# Edits to a minibinder against TsaE

The target was the bacterial tRNA threonylcarbamoyladenosine biosynthesis protein TsaE.

Target sequence: MEERSIQIVTRSAKQTEEIGRLLGGLAEPGDLYLLVGELGAGKTTLARGIARGLGIEGYLTSPTFTLVNEYEGRLPFYHIDLYRLEGLGEVMDLGFEEYLSGRGVTAIEWPEKAEGLLPESYLLISLDAPSVNRRRIDFRAEGARYEELMDQLARRLKS

Starting binder sequence: NSDETVEEVDEGKAFKITVPSNSDDDDDGGEVKLIMPIPPLNGDFTEENQKEYLEKMEEFSEKVDKFEEKNPDKREELEELIDALFMYIFNR

Predicted starting complex, target first:
Amino acid sequence: MEERSIQIVTRSAKQTEEIGRLLGGLAEPGDLYLLVGELGAGKTTLARGIARGLGIEGYLTSPTFTLVNEYEGRLPFYHIDLYRLEGLGEVMDLGFEEYLSGRGVTAIEWPEKAEGLLPESYLLISLDAPSVNRRRIDFRAEGARYEELMDQLARRLKS
Amino acid sequence: NSDETVEEVDEGKAFKITVPSNSDDDDDGGEVKLIMPIPPLNGDFTEENQKEYLEKMEEFSEKVDKFEEKNPDKREELEELIDALFMYIFNR
């Protein structure tokens, strides 16, 4: 099967947030988004956009210290950051699988920390920062739901 | 601000932004044209089409940077226009 990805370049945090807003508008119960990239690559900005697309108002703060931030919009939104966890034992103790089995939308930063514990299906979102204000955002689907989500995203790019 | 023009070009694959330059520099002729590519249309995300988009985005970004270095007083207005065009693409 052909590998498929969608790549979009943004030039501002506002643009990155807008991509997130589009994604949040297309979200369905049980969606899982894995956010990978260096520190400062825009993962939290994208997650704020997702929350906006779900109709969540107010400030989204980074969950680096709280580990999980929960919001309520059109769907429950769970924003998880595994950066500070030091091994699978701590990840398992977090119990994030409970969020994955619900009807909400889950976005996980630093999902590499949970290798082996994640479902087989998800949307992989990779952020690269080639310059101070530029970001490259790469979407790759794993599973039929996320292939459909990528088709929906592509149709929104059509004028 | 009021002197900037935008038109959709390349069969809807790009925006052409025409902006006045501060310079008496004859190289520019008093106007600069910036070609802002739109991500590939209609789900045609072939490796070749995405590579072309990314190359054109790099070219666009370089030209914007150079324009803003020569015209620092116009940076904010141009970036606001670029943001607005970006929003327009994804909110139609």

All structures and effects on binding were computed rather than measured.

Trial 1. Modelling of the binder edits Tyr53→Phe, Phe60→Tyr and Asp65→Pro indicated greatly impaired binding, so the starting design remained the current lead. All three lay in helix 1. Tyr53 had rested against target Ile8 and hydrogen-bonded to the backbone of target Val9, while the other two only grazed target Arg11. The variant could not be placed reliably. Removing the tyrosine hydroxyl or disrupting the helix with proline could each have contributed.

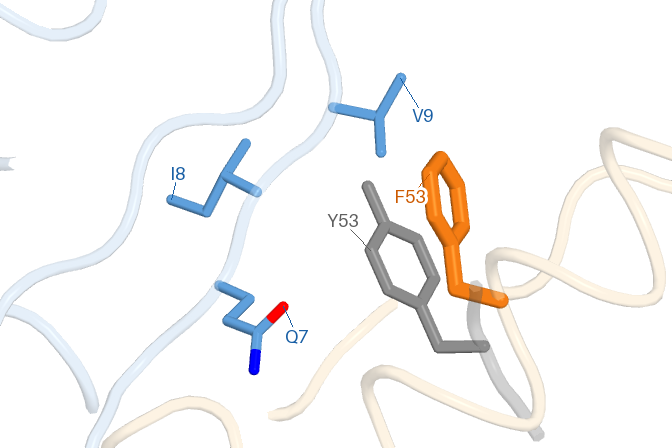
Tyr53→Phe overlaid on the earlier pose, with the old side chain gray, the new one orange and target Gln7, Ile8 and Val9 blue. These views use one predicted model apiece and draw its polar contacts as dashes; some don't hold up in repeat predictions, and the text doesn't count them.

Trial 2. With Phe45→Leu, Gln50→Leu and Asn91→Gln, the binder was expected to bind less avidly. Loop residue Phe45 had contacted target Ile6, Ala154 and Leu157, whereas leucine hardly reached the surface. In helix 1, Leu50 touched target Gln7 but could not reproduce glutamine's hydrogen bonds to the target backbone at Ser5 and Gln7. In helix 2, position 91 exchanged bonds to target Glu18 and Arg21 for backbone bonds to target Arg156. These effects were not separated.

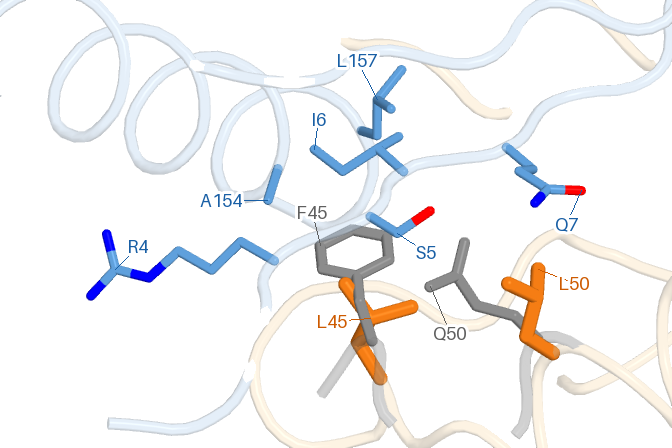
Phe45→Leu and Gln50→Leu with target Ser5, Ile6, Gln7, Ala154 and Leu157.

Trial 3. When Glu8→Leu, Met57→Tyr and Phe86→Leu were put into the binder, predicted affinity fell sharply. Glu8, in strand 1, had been peripheral, but Met57 in helix 1 had covered target Val9, and Phe86 in helix 2 had nestled among target Ile8, Thr10, Gln15 and Ile19. No dependable complex emerged. Loss of that well-surrounded ring was a plausible cause, although this trial did not isolate it.

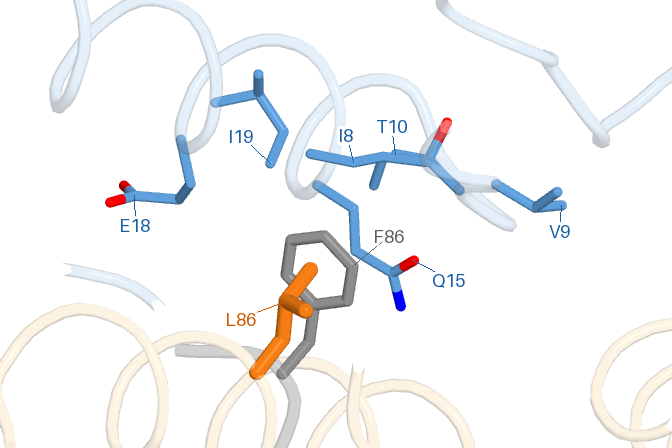
Phe86→Leu among target Ile8, Thr10, Gln15 and Ile19.

Trial 4. The prediction for Phe90→Tyr alone was greatly impaired binding. This helix 2 residue had occupied a hydrophobic patch formed by target Ile19, Leu22 and Leu157. Tyrosine kept the first two contacts but lost the third, and binder Phe86 lost contact with target Ile8. The added hydroxyl probably fitted poorly in these nonpolar surroundings and shifted both rings.

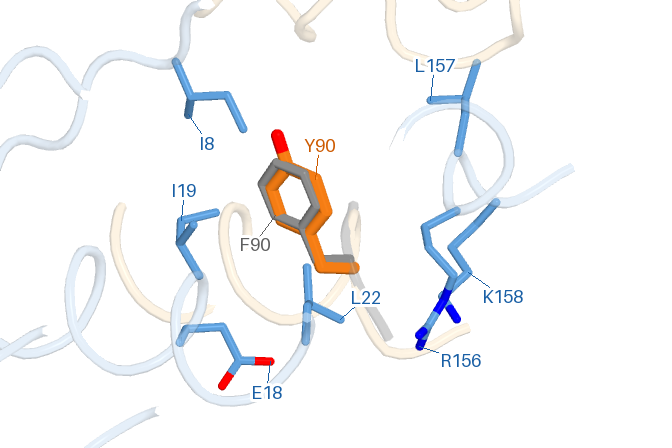
Phe90→Tyr with target Ile8, Ile19, Leu22 and Leu157.

Trial 5. With Asn42→Ala, the binder was expected to bind about as before, and the edit was not kept. The loop asparagine had only brushed target Lys158. Alanine settled against target Ala154, and binder Asp83 gained contact with target Lys14, but these additions brought no evident advantage.

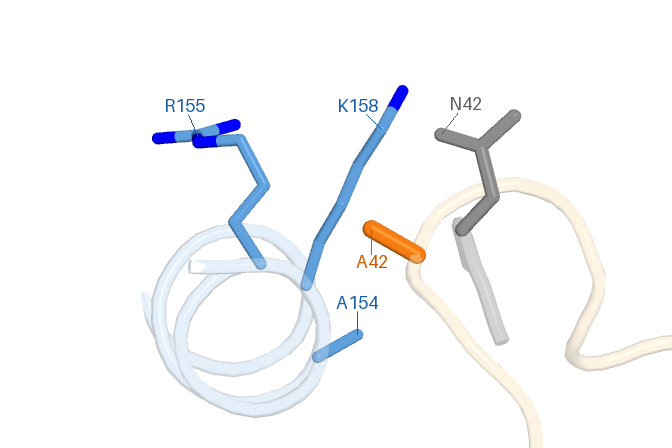
Asn42→Ala near target Ala154, Arg155 and Lys158.

Trial 6. When Phe86→Leu was introduced alone, computed affinity dropped steeply. The ring had bridged target strand residues Ile8 and Thr10 and target helix residues Gln15 and Ile19, and without it the binder had no convincing placement. Leucine is also hydrophobic, so the site apparently needed the size or flat shape of phenylalanine. This edit could by itself have accounted for trial 3.

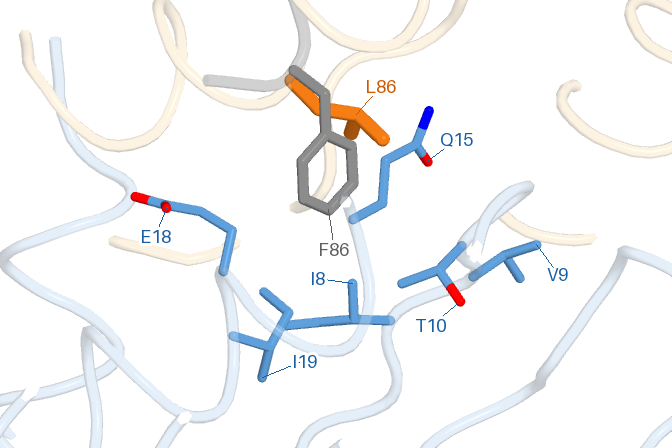
Phe86→Leu overlaid on the earlier pose, with target Ile8, Thr10, Gln15 and Ile19.

Trial 7. Modelling of Pro39→Met, Gln50→Asn and Met57→Lys indicated severely impaired binding. Loop residue Pro39 had lightly touched target Ile8 and Leu157, and the variant's position was too uncertain to assign new contacts. Asparagine may have been too short to reach the target backbone as Gln50 had, and lysine brought a charge to the position facing the target's nonpolar Val9.

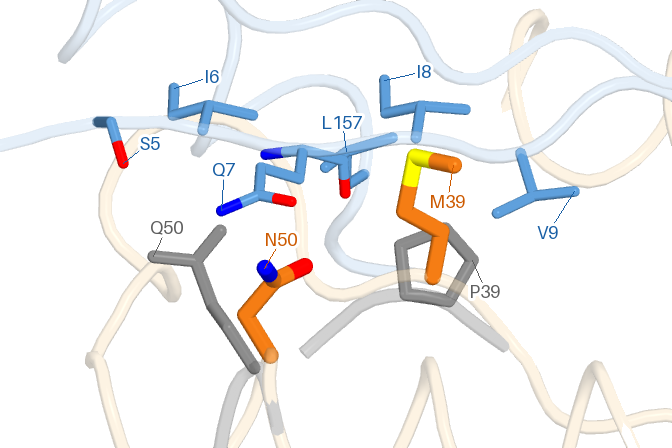
Gln50→Asn and Pro39→Met overlaid on the earlier pose, with target Ser5, Gln7, Ile8 and Leu157.

Trial 8. With Ser61→Asn, the binder was predicted to bind more avidly, and this variant became the current lead. In helix 1, serine had hydrogen-bonded to target Arg11 and leaned on target Arg134. Asparagine preserved both interactions, adding packing against the first arginine and a backbone hydrogen bond to the second. The slightly larger polar group apparently filled this site better. Elsewhere, binder Asp83 gained contact with target Lys14, while binder Glu58 lost its salt bridge to target Arg134.

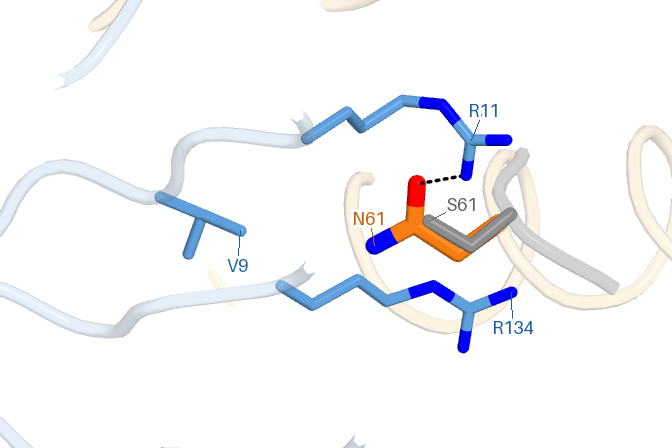
Ser61→Asn beside target Val9, Arg11 and Arg134.

Trial 9. When Leu41→Gly, Gly43→Asp and Met87→Ile were added, predicted affinity rose, and all three were carried forward. In the loop, Leu41 had no stable contact in the current lead, and glycine only skimmed the target. Asp43 formed a new salt bridge with target Lys158, and neighbouring binder Asn42 came against target Ala154. In helix 2, Ile87 retained methionine's contacts with target Lys14 and Glu18. The charge pair offered a plausible explanation, but no edit was tested alone.

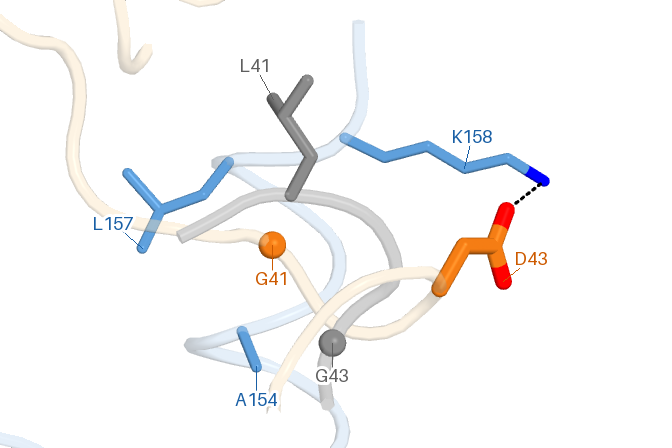
Leu41→Gly and Gly43→Asp near target Ala154, Leu157 and Lys158.

Trial 10. The prediction for Glu58→Arg, Phe60→Trp and Asp83→Thr was impaired binding. Positions 58 and 60 in helix 1 made little or no contact before or after. In helix 2, Asp83 had hydrogen-bonded to target Ser12 and Gln15, whereas threonine bonded only to the latter. Binder Asn91 also lost its bonds to target Glu18 and Arg21. This thinner polar network may have outweighed a new salt bridge between binder Glu68 and target Arg11.

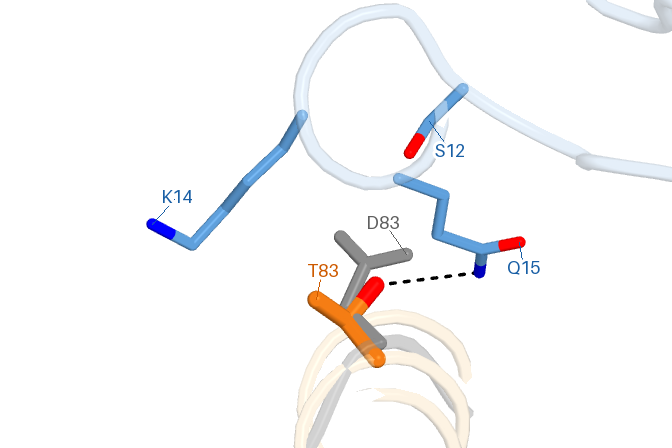
Asp83→Thr with target Ser12, Lys14 and Gln15.

Trial 11. With Met57→Leu, Phe90→Tyr and Arg92→Lys, the binder was expected to bind less avidly. Leu57 still covered target Val9, although binder Tyr53 lost its bond to that residue's backbone. Tyr90 lacked phenylalanine's contacts with target Ile8 and Ile19, and the terminal Lys92 lacked arginine's bond to the backbone of target Leu157. Trial 4 made tyrosine a likely contributor, though the decline here was smaller.

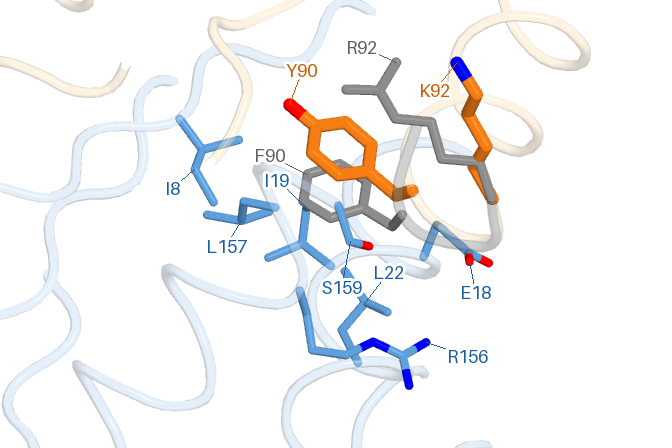
Phe90→Tyr and Arg92→Lys with target Ile8, Ile19, Leu22, Leu157 and Ser159.

Trial 12. When Glu58→Asp, Asn61→Phe and Asp65→Glu were put into helix 1, modelled affinity fell sharply. Phe61 lay against target Val9, Arg11 and Arg134 but could not supply asparagine's hydrogen bond. Asp65 had formed salt bridges with both target arginines in the current lead, whereas the longer glutamate held neither. A new bridge from Asp58 to target Arg134 did not compensate, suggesting that the placement of polar groups mattered as well as their charge.

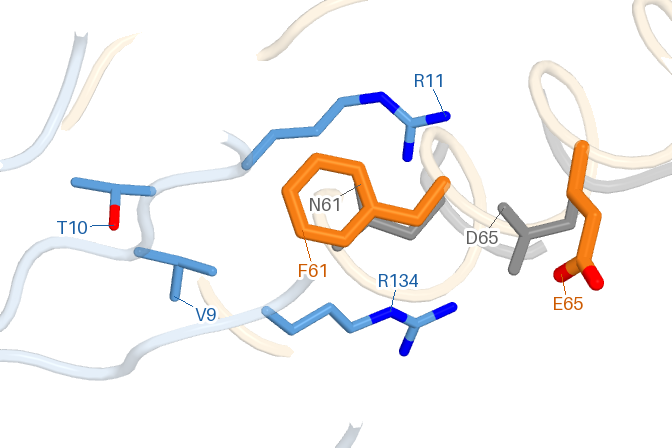
Asn61→Phe and Asp65→Glu beside target Val9, Arg11 and Arg134.

Trial 13. Modelling of Asn42→Ala with Phe45→Leu indicated improved binding, and this variant became the current lead. Ala42 kept the loop's backbone hydrogen bond with target Ala154 and added contact with target Arg155. Phe45 had by then rested only on target Arg4, while leucine also reached target Ile6. Neither edit had produced a better design in trials 2 and 5, so the benefit may have depended on their pairing or on the loop edits of trial 9.

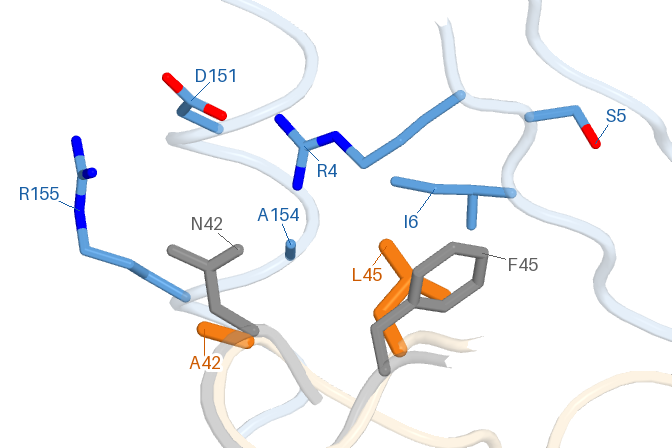
Asn42→Ala and Phe45→Leu with target Arg4, Ile6, Ala154 and Arg155.

Trial 14. With Pro39→Glu, the binder was predicted to bind far less avidly. Glutamate kept the loop's contact with target Leu157 and also reached target Ile8. However, binder Tyr53 lost both its packing against that isoleucine and its bond to the backbone of target Val9. A charge beside hydrophobic residues, or the loss of proline's rigidity, probably disturbed this region.

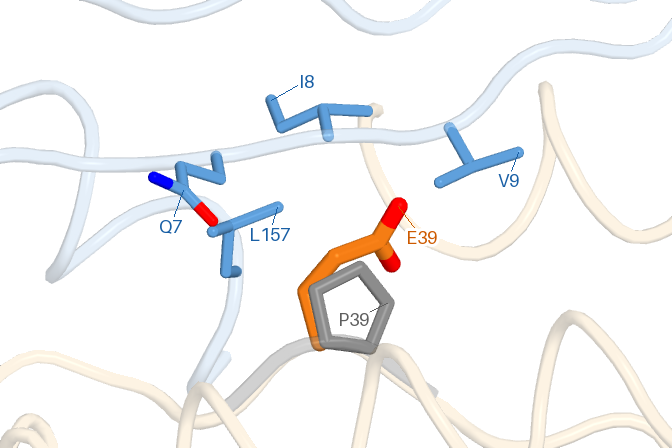
Pro39→Glu near target Ile8, Val9 and Leu157.

Trial 15. When Phe86→Ser, Ile87→Gln and Arg92→Trp were introduced, computed affinity dropped steeply. Ser86 replaced the ring's extensive packing with a hydrogen bond to target Gln15, and Gln87 lost isoleucine's contact with target Glu18. Trp92 lay across target Gln15, Glu18, Ile19 and Leu22, but a ring at the terminus apparently could not make up for the hydrophobic side chains removed from helix 2.

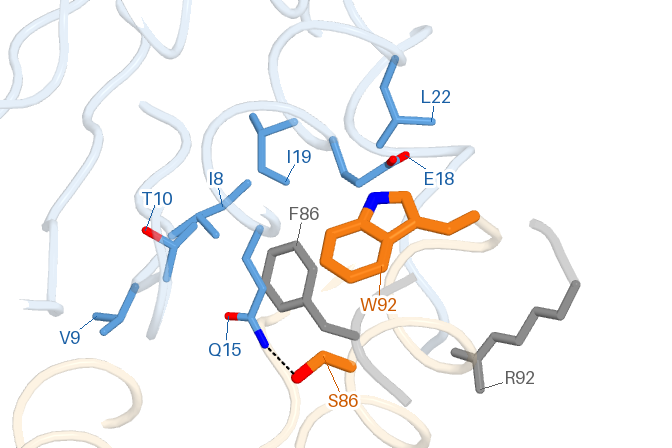
Phe86→Ser and Arg92→Trp with target Ile8, Gln15, Glu18, Ile19 and Leu22.

Trial 16. The prediction for Asn61→Met, Phe86→Leu and Phe90→Tyr was severely impaired binding. No trustworthy arrangement of the complex was obtained. Methionine removed the amide that had bonded to target Arg11, and the other edits altered both rings facing target Ile8 and Ile19. Each ring edit had been very costly alone, so the role of methionine remained unresolved.

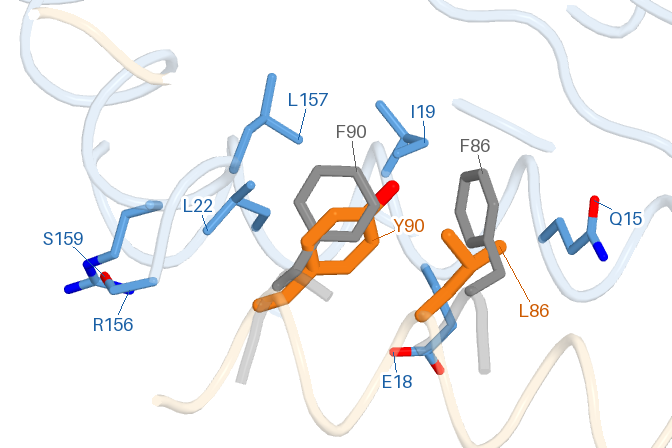
Phe90→Tyr and Phe86→Leu with target Gln15, Ile19, Leu22 and Leu157.

Trial 17. With Pro40→Tyr, Asn61→Asp and Phe90→Thr, the binder was expected to bind far less avidly. Asp61 formed salt bridges with target Arg11 and Arg134. The small, polar Thr90 bonded to target Glu18 but gave up target Ile8, Ile19 and Leu157. Tyr40 found no lasting partner where proline had grazed target Leu157, and its loop neighbours Pro39 and Ala42 lost contacts. Poorer packing in both regions probably outweighed the added charge pairs.

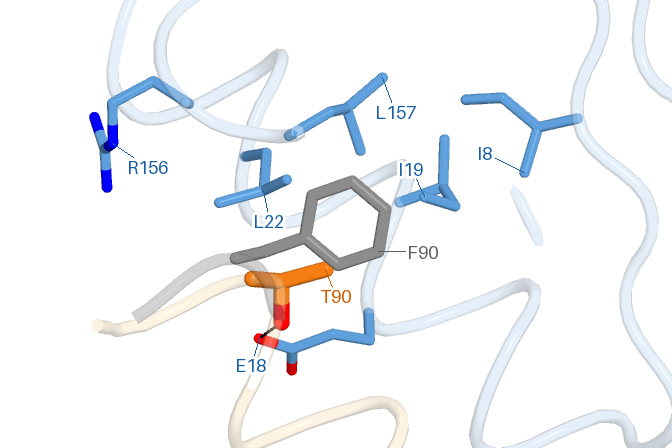
Phe90→Thr with target Ile8, Glu18, Ile19, Leu22 and Leu157.

The best design overall was that of trial 13, carrying Leu41→Gly, Asn42→Ala, Gly43→Asp, Phe45→Leu, Ser61→Asn and Met87→Ile. It was predicted to bind far better than the starting design, and its interface was modelled with confidence.

Final binder sequence: NSDETVEEVDEGKAFKITVPSNSDDDDDGGEVKLIMPIPPGADDLTEENQKEYLEKMEEFNEKVDKFEEKNPDKREELEELIDALFIYIFNR

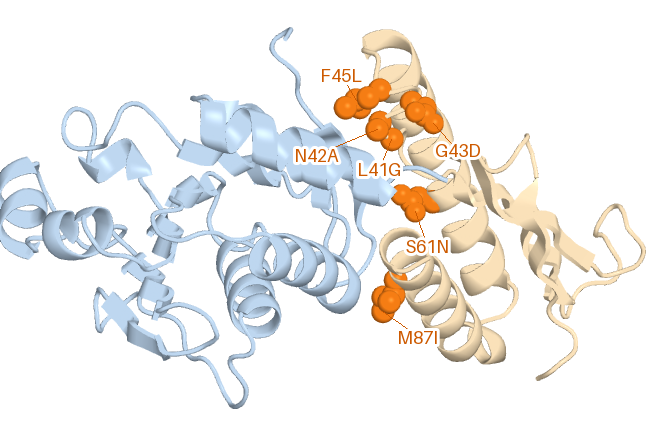
The final complex, with the target pale blue, the binder pale orange and side chains that differ from the start as orange spheres.

The predictions favored phenylalanine at binder positions 86 and 90, together covering target Ile8, Ile19, Leu22 and Leu157. These preferences had direct support from single edits, as did Pro39 in the binder loop and Asn61 beside target Arg11 and Arg134. Contacts and combined edits further suggested keeping binder Asp65 for those arginines, Asp83 for target Ser12 and Gln15, and Gln50 and Tyr53 for hydrogen bonds to the target strand's backbone. In the loop, the favored combination was small residues at 41 and 42, aspartate at 43 facing target Lys158, and leucine at 45.

The predictions disfavored shrinking the side chain at binder position 86, adding a hydroxyl at 90 or placing glutamate at 39. They also disfavored variants that gained new contacts at the expense of the central hydrophobic packing or the hydrogen bonds around it.